Q: The target is a JAB domain-containing protein from a Gemmatimonadales bacterium.

Target sequence: MAWLNWSFSVGAATLIVAGAGPSRVPRAFRFEGNARPALHRLWEESARSKAERVACLAGVIESDTVRITDVFRLEAGPSDSLGIAAGASLDTCGPPTWKGTVHTHVALRDGRQPYSLFSGADRGIMTLWWRRWRDDGIFCLLYSAEEVICEIEGPRGAVLFPRSRY

Starting binder: MEKLLERLKILEELLEEAESGKIENKEEYLSLPSAKKVLEYLKEEYGDELSDMLIEVIDSEFESKSERRDNFIHFVEALIFRVESDIEEA

In silico complex, binder last:
């Protein structure tokens, strides 16, 4: 109702909150700076320990591209793992410092390779993340030494990306 | 504009088929006219990478009914969101 008059508000066009509405979804993502070597170290530690690992992602969601700029590995606790615990990663990997999470799948499935998709539990955690922070999150999964999948999930919807090499 | 509206229509048809619960196996999914058209458009627009991922999701469709349905529906809904965004930018 209020935006029915937007076409006639010449002097305030730059202040219209409606300009913060839907924007172009990015079509690509890339790893910058130390993000690639950090992902390789995360995978190597996870594979060596045969345990899932989790890290926070820093990045920027731009109109054309998601840029992943930093990876901060969460430490596993002596008695409980912080990496897979939903509450710990939700609180630690949030804004303004962090924009999401990456975790690993190392347990082999029947076909002798790790599960290469987000599980239902993973998607639940991703939903909890963006509902808690009311913001778009960047979520990546490492399932091999060379390949990664990433998604954006947020209040307006999810954005899938092709598999990539890291 | 007409191409984007057609893509939205076939994606919505595929979503409806997925939500119906009537498809019993991978071969039935891959034979749906809507699925074939979505795979063709994904190849045209994004190359093999997204179409291959959709096939992987369909292949895993029958490992767990709840997890499988959630993953496939999620994939299709994400494609719808992207097409809707493209329509708004056109």
């Amino acid at each position: 109702m209020a935006w029915l008059n937007w076409s006639f508000s010449v002097g305030a066009a730059t202040l219209i909150v409606a300009g913060a509405g839907p924007s172009r979804v990015p079509r690509a993502f890339r790893f910058e700076g130390n993000a690639r070597p950090a992902l390789h170290r995360l995978w190597e530690e996870s594979a060596r320990s045969k345990a899932e690992r989790v890290a926070c992602l820093a990045g920027v969601i731009e109109s054309d591209t998601v840029r992943i700029t930093d990876v901060f590995r969460l430490e596993a606790g002596p008695s409980d793992s912080l990496g897979i615990a939903a509450g710990a990663s939700l609180d630690t990997c949030g804004p303004p410092t962090w924009k999401g999470t990456v975790h690993t799948h190392v347990a082999l499935r029947d076909g002798r390779q790790p599960y290469s998709l987000f599980s239902g539990a993973d998607r639940g955690i991703m939903t909890l993340w963006w509902r808690r922070w009311r913001d778009d999150g960047i979520f990546c999964l490492l399932y091999s030494a060379e390949e990664v999948i990433c998604e954006i999930e947020g209040p307006r919807g999810a954005v899938l990306f092709p598999r990539s090499r890291y | 504009m007409e191409k984007l509206l057609e893509r939205l229509k076939i994606l919505e048809e595929l979503l409806e088929e997925a939500e119906s619960g009537k498809i019993e196996n991978k071969e039935e999914y891959l034979s749906l006219p809507s699925a074939k058209k979505v795979l063709e458009y994904l190849k045209e627009e994004y190359g093999d990478e997204l179409s291959d991922m959709l096939i992987e999701v369909i292949d895993s469709e029958f490992e767990s009914k709840s997890e499988r349905r959630d993953n496939f529906i999620h994939f299709v809904e994400a494609l719808i969101f992207r097409v809707e965004s493209d329509i708004e930018e056109a």

A: All structures and outcomes here are model-based predictions, untested by experiment.

Q: Suppose the first step introduces F81S/S85D. What happens to binding?

A: Predicted binding drops sharply. Binder F81 rests against target V25, R156, G157 and V159, while S85 hydrogen-bonds to the backbone of target S23. The variant has no reliable placement, perhaps because serine is too small to cover that patch.

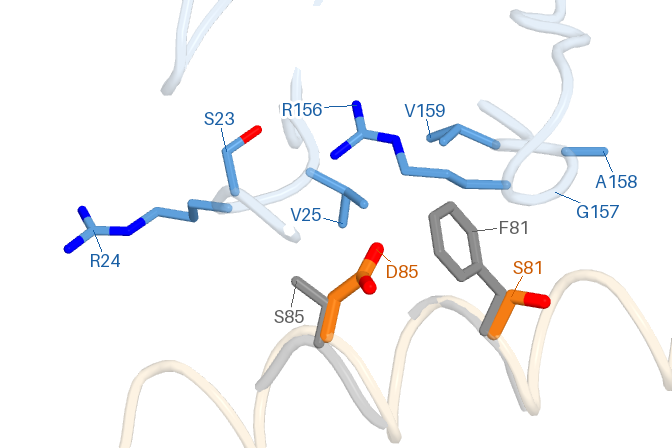
F81S/S85D overlaid on the earlier pose near target S23, V25 and R156, with old side chains gray, new ones orange and target residues blue. Each close-up shows one of several predicted models, with close polar atoms joined by dashes; a bond that most other predictions lack is treated as absent in the text.

Q: Does E49D/L50V/E89Q make the binder less effective?

A: Yes, much less in the prediction. Binder E49 and L50 lie against target P162, and E89 against target R24. No convincing complex forms afterward; shortening both side chains beside the proline may remove support.

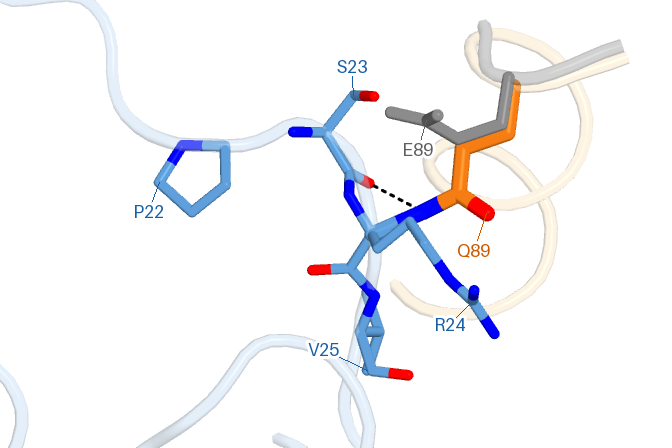
E89Q near target R24 and V25.

Q: Is H74Q/E88I an improvement or a regression?

A: A large predicted regression, with the pose left uncertain. Binder H74 hydrogen-bonds to target R123, E151 and E153, whereas E88 only grazes target P22. Glutamine may fail to reproduce the ring's bonding geometry, though neither mutation is tested alone.

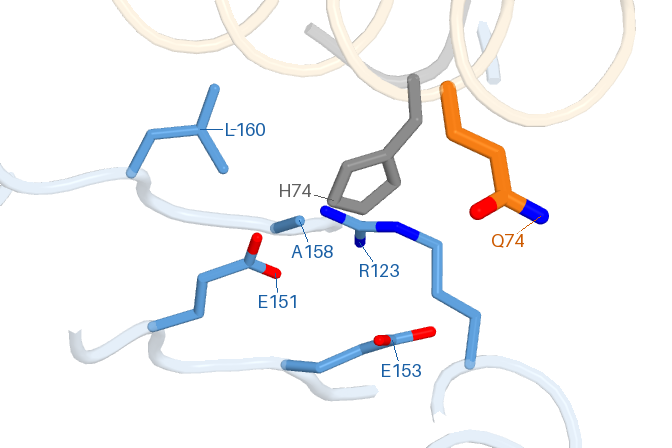
H74Q with target R123, E151 and E153.

Q: What happens with E45L/E56K?

A: Modelled binding falls steeply, and no dependable pose remains. Binder E45 and E56 form salt bridges with target R27 and R163, respectively. Both negative charges disappear, and lysine could repel R163.

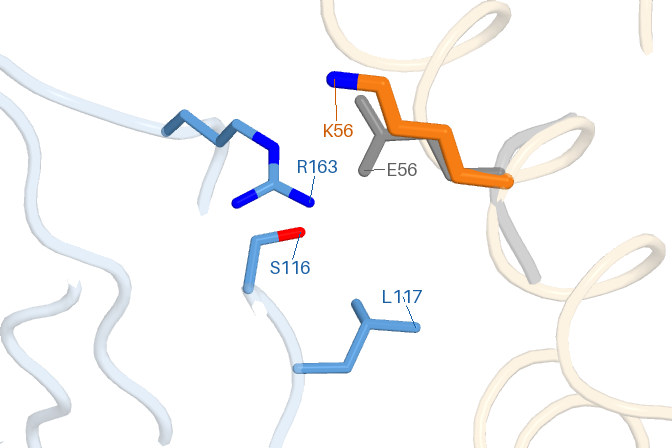
E56K overlaid on the earlier pose near target L117 and R163.

Q: Does S60M/E88K weaken binding?

A: Yes, it is predicted to be far weaker, with no trustworthy placement. Binder S60 just brushes target Y115 and L117, and E88 is similarly peripheral. Such light contacts don't explain the loss.

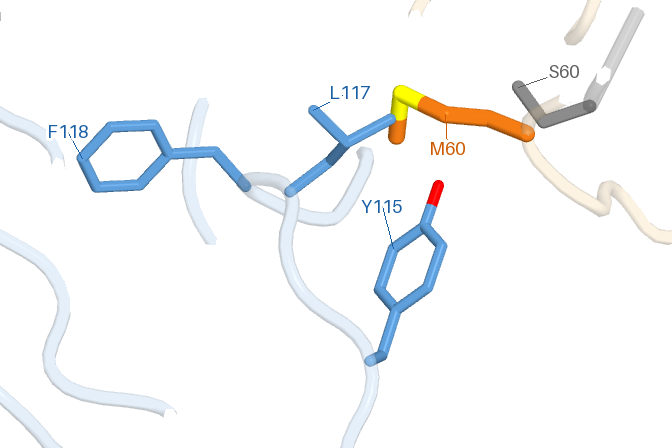
S60M overlaid on the earlier pose near target Y115 and L117.

Q: Is E67Q/F75L/F81Q a gain or a loss?

A: A large computed loss. Binder position 67 gives up its hydrogen bond to the backbone of target G120, while L75 still touches target L160. Q81 bonds to the target's R156 backbone and touches G157, but leaves V25 and V159. Binder M53 also loses its packing, and new contacts with target Y115 apparently don't compensate.

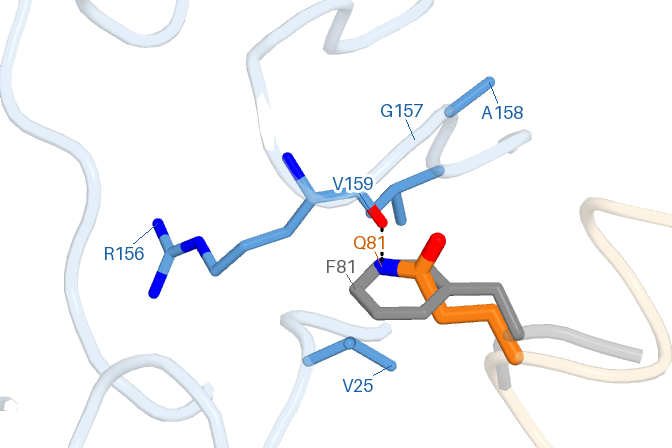
F81Q among target V25, R156, G157 and V159.

Q: What does E67R/E88R do to binding?

A: Predicted binding decreases greatly, leaving no clear pose. Binder E67, the partner of target G120, and E88 both reverse charge. Added positive charge might suit this arginine-rich surface poorly, but that is only an inference.

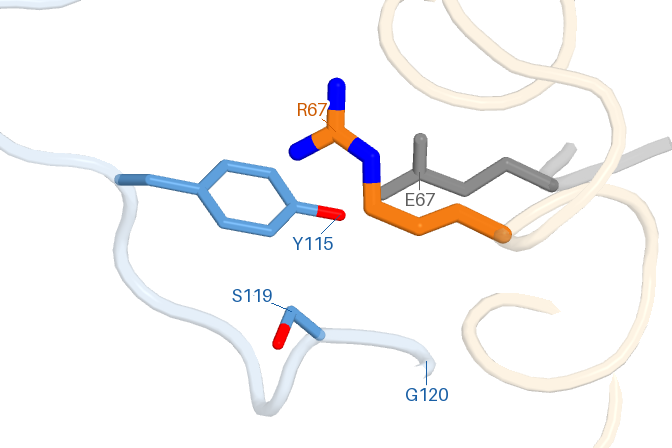
E67R near target S119 and G120.

Q: Is the binder less effective with E45Q/R82Y/D86E?

A: Yes, far less in the model, which cannot place it reliably. Binder E45 and D86 pair with target R27. Binder R82, despite sitting near that like charge, packs against target V25 and bonds to the backbones of P26 and L160. The mutations probably disrupt this network together.

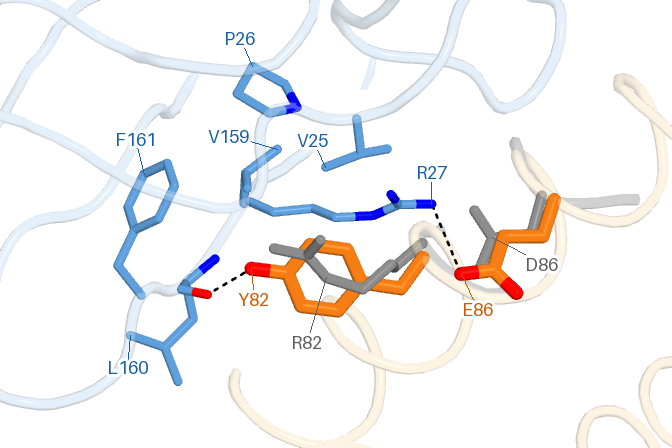
R82Y/D86E near target P26, R27 and L160.

Q: Is F75Y/A78Y a step forward or back?

A: A long step back in the prediction, without a credible complex. Binder F75 and A78 both contact target L160, and A78 also meets A158. A ring replacing alanine may crowd this close approach.

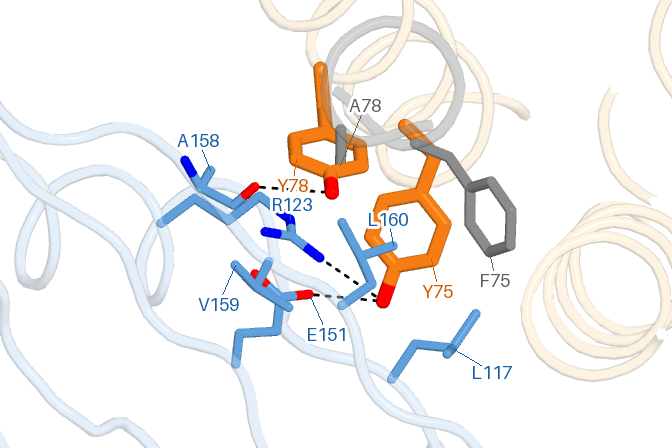
F75Y/A78Y near target R123, A158 and L160.

Q: How does binding respond to E63R/E88Q?

A: It is expected to fall sharply, and the pose becomes uncertain. Binder E63 has no lasting target contact and E88 hardly any, so the contacts offer no explanation. The starting binder remains the working design.

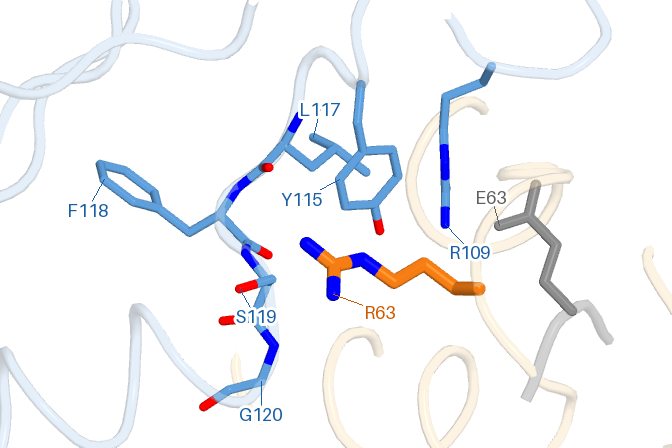
E63R overlaid on the earlier pose near target R109 and Y115.

Q: Does M53L/E77K make the binder less effective?

A: No, it is predicted to be more effective, and both mutations enter the working design. Binder M53 touches target P162 and R163; leucine keeps R163 and reaches I149, a plausible hydrophobic partner. Position 77 makes no steady contact either way. Binder N71 gains a bond to the target's F118 backbone, while S85 loses its bond to target S23.

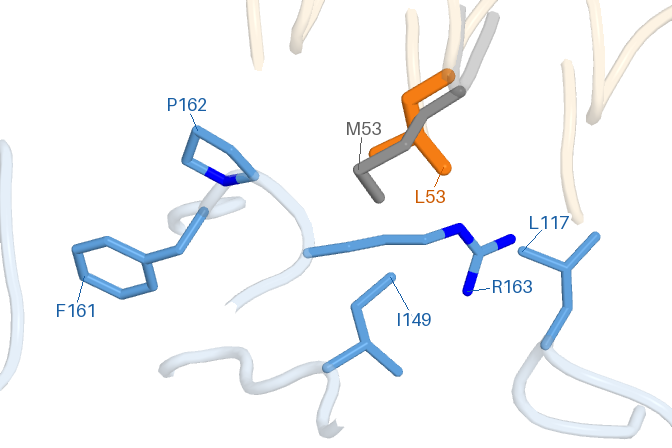
M53L among target I149, P162 and R163.

Q: Is V57A/F75Y an improvement or a regression over that working design?

A: A predicted improvement, and both are kept. Binder Y75 retains the ring's packing on target L160 and adds a hydrogen bond to R123, presumably through its hydroxyl. A57 largely withdraws from target L117, which binder L53 now contacts. Binder S60 and F62 gain packing on target Y115 and R109, though N71 loses its bonds to Y115 and F118. The earlier loss with F75Y therefore may reflect A78Y.

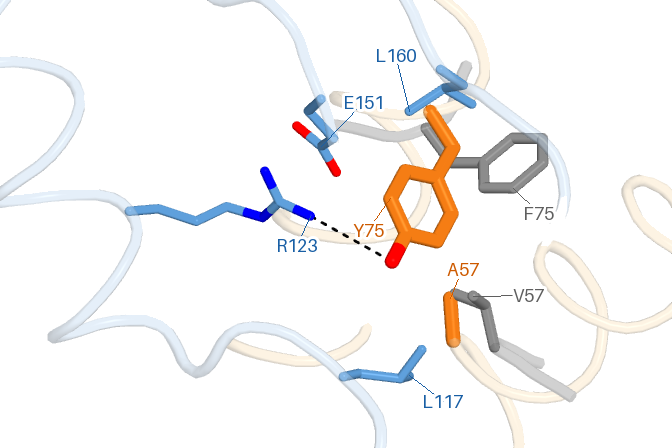
V57A/F75Y with target L117, R123 and L160.

Q: Suppose E49G/E61K/F81R comes next. What happens?

A: Modelled binding increases, and all three carry forward. Binder position 49 trades packing on target P162 for a backbone-to-backbone hydrogen bond with R163; glycine may allow a closer approach. Binder Y46 now reaches P162, and L50 adds target L160 and F161. R81 keeps packing on target V25 and R156 and bonds to the G157 backbone. Position 61 stays without steady contact, and some contacts with target Y115 and L117 lapse.

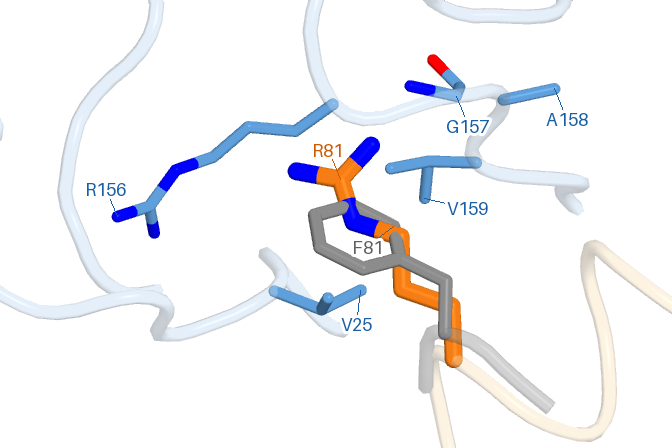
F81R with target V25, R156 and G157.

Q: Does G49S/L50K/Y75F weaken binding?

A: Yes, severely in the prediction, with no reliable pose. Serine adds a side chain where binder G49 meets the target's R163 backbone. Lysine puts charge where L50 contacts target L160, F161 and P162, and phenylalanine lacks Y75's hydroxyl for target R123. Any of these could contribute.

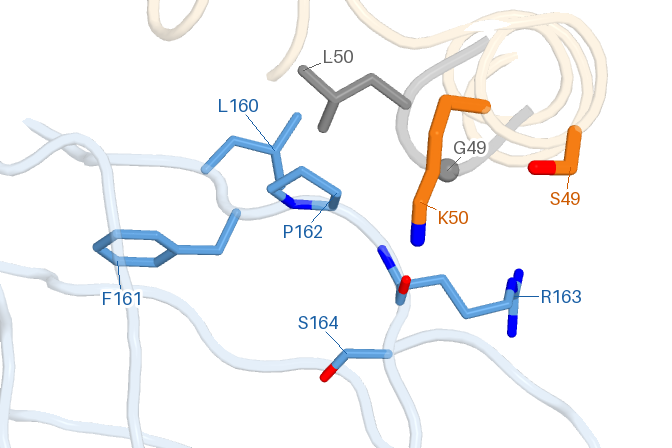
G49S/L50K overlaid on the earlier pose near target L160 through R163.

Q: Is L53I/F62H/A78Y a gain or a loss?

A: A large predicted loss, despite new contacts. Binder I53 adds target L117 to L160, and H62 keeps target R109 and D110 while bonding to the D110 backbone. Y78 spreads from target A158 onto V159 and L160. However, binder H74 loses target E151, R81 loses R156, and E63 loses Y115. The bulky tyrosine may displace its helix neighbors.

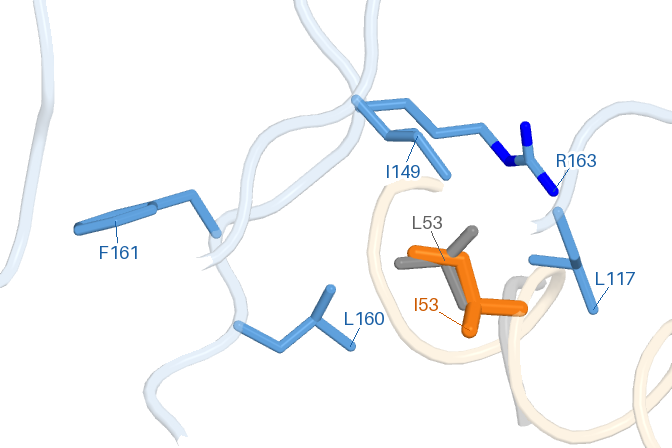
L53I near target L117, I149 and L160.

Q: What happens with G49S/E56F/R82E?

A: Computed binding drops heavily, and the binder adopts a different pose. Binder position 49 moves from target R163 to R123. Position 56 abandons target S116, L117 and its R163 salt bridge for A121. Position 82 leaves target V25, P26 and L160 for a salt bridge with R131, which apparently cannot replace the old anchors.

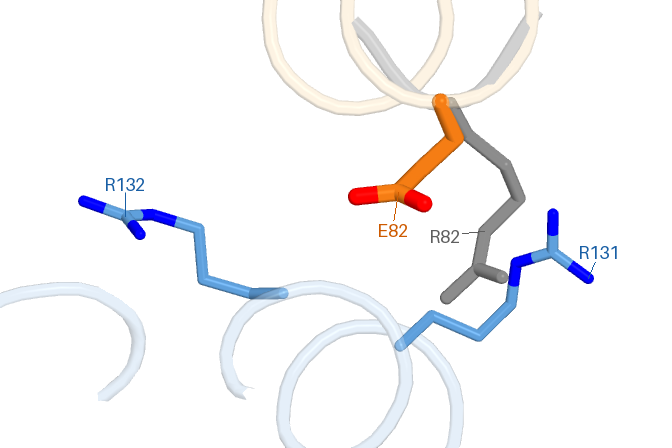
R82E near target R131 and R132, with the old binder laid onto the new pose.

Q: Does L53M/R81F make the binder less effective?

A: No, it is predicted to be about equally effective, and the working design stays. Binder M53 exchanges target L160 for L117, I149 and R163. F81 lacks arginine's backbone bond but covers target V25, R156, G157 and V159. Both positions seem to tolerate either residue, although opposing effects could cancel.

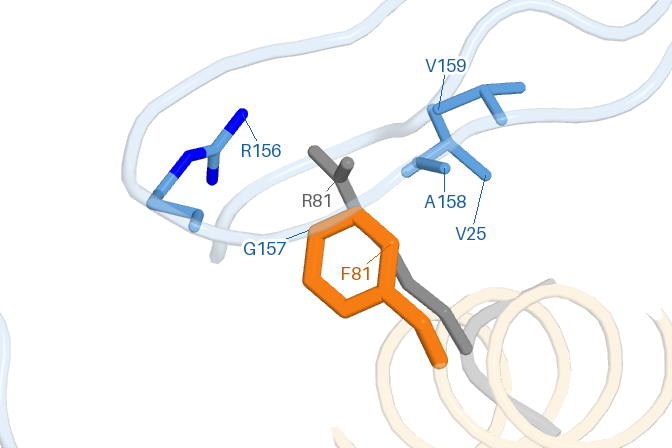
R81F with target V25, R156, G157 and V159.

Q: Is L53E/S60N/F62Y an improvement or a regression?

A: A predicted regression. Binder N60 and Y62 add hydrogen bonds to target Y115 and D110. E53 leaves target L160 for L117 and R163, bonding to the latter's backbone. Meanwhile binder G49 loses its own R163 bond and L50 loses L160. A charge at 53 may unsettle this largely hydrophobic patch.

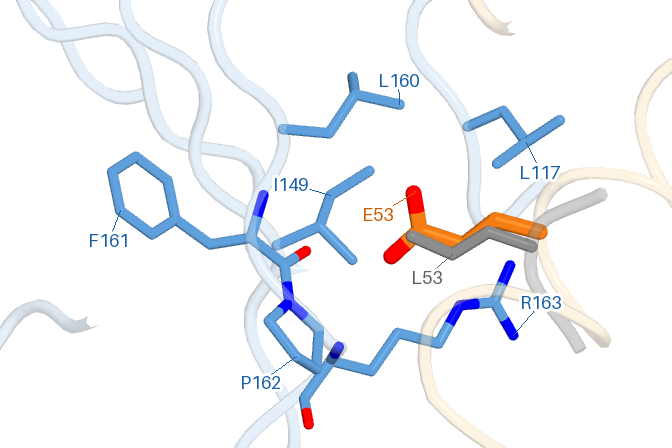
L53E near target L117, L160 and R163.

Q: Which design is best overall?

A: The one carrying E49G/M53L/V57A/E61K/F75Y/E77K/F81R. It is predicted to bind far better than the start, with a confidently modelled interface.

Final binder: MEKLLERLKILEELLEEAESGKIENKEEYLSLPSAKKVLEYLKEEYGDGLSDLLIEAIDSKFESKSERRDNFIHYVKALIRRVESDIEEA

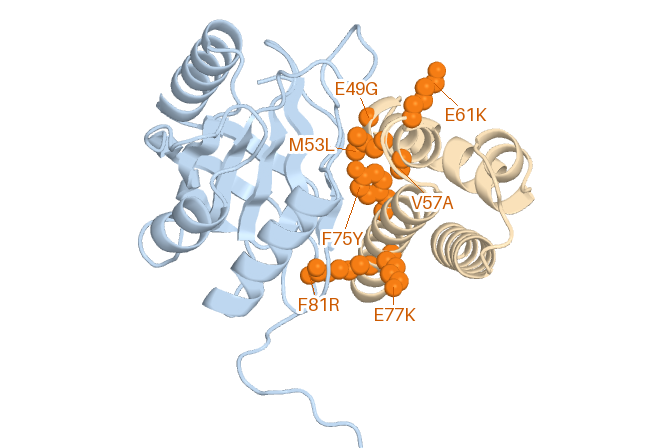
The whole final complex, with the target pale blue, the binder pale orange and side chains differing from the start as orange spheres.

Q: What does this target want from a binder?

A: The predictions favor hydrophobic packing around target L160 to P162, surrounded by polar anchors. On the binder, that means Y46, L50 and leucine or methionine at 53, with glycine at 49 against the target's R163 backbone and acidic E56 pairing with its side chain.

Along the binder's last helix, they favor N71, H74 and Y75 bonding to target R123, with H74 also reaching E151 and E153. Position 78 is best kept small, while 81 suits a large side chain, arginine or phenylalanine, over target V25 and R156. Binder R82 holds the target backbone, and acidic D86 and E89 meet target R27 and R24.

They disfavor tyrosine at binder position 78, serine at 49, charge at 50 or 53, serine or glutamine at 81, and replacing E56 or R82. Every variant altering binder E88 also fares poorly, and in the final design it bonds to target S23. Because mutations always come in groups, these preferences for individual positions remain inferences.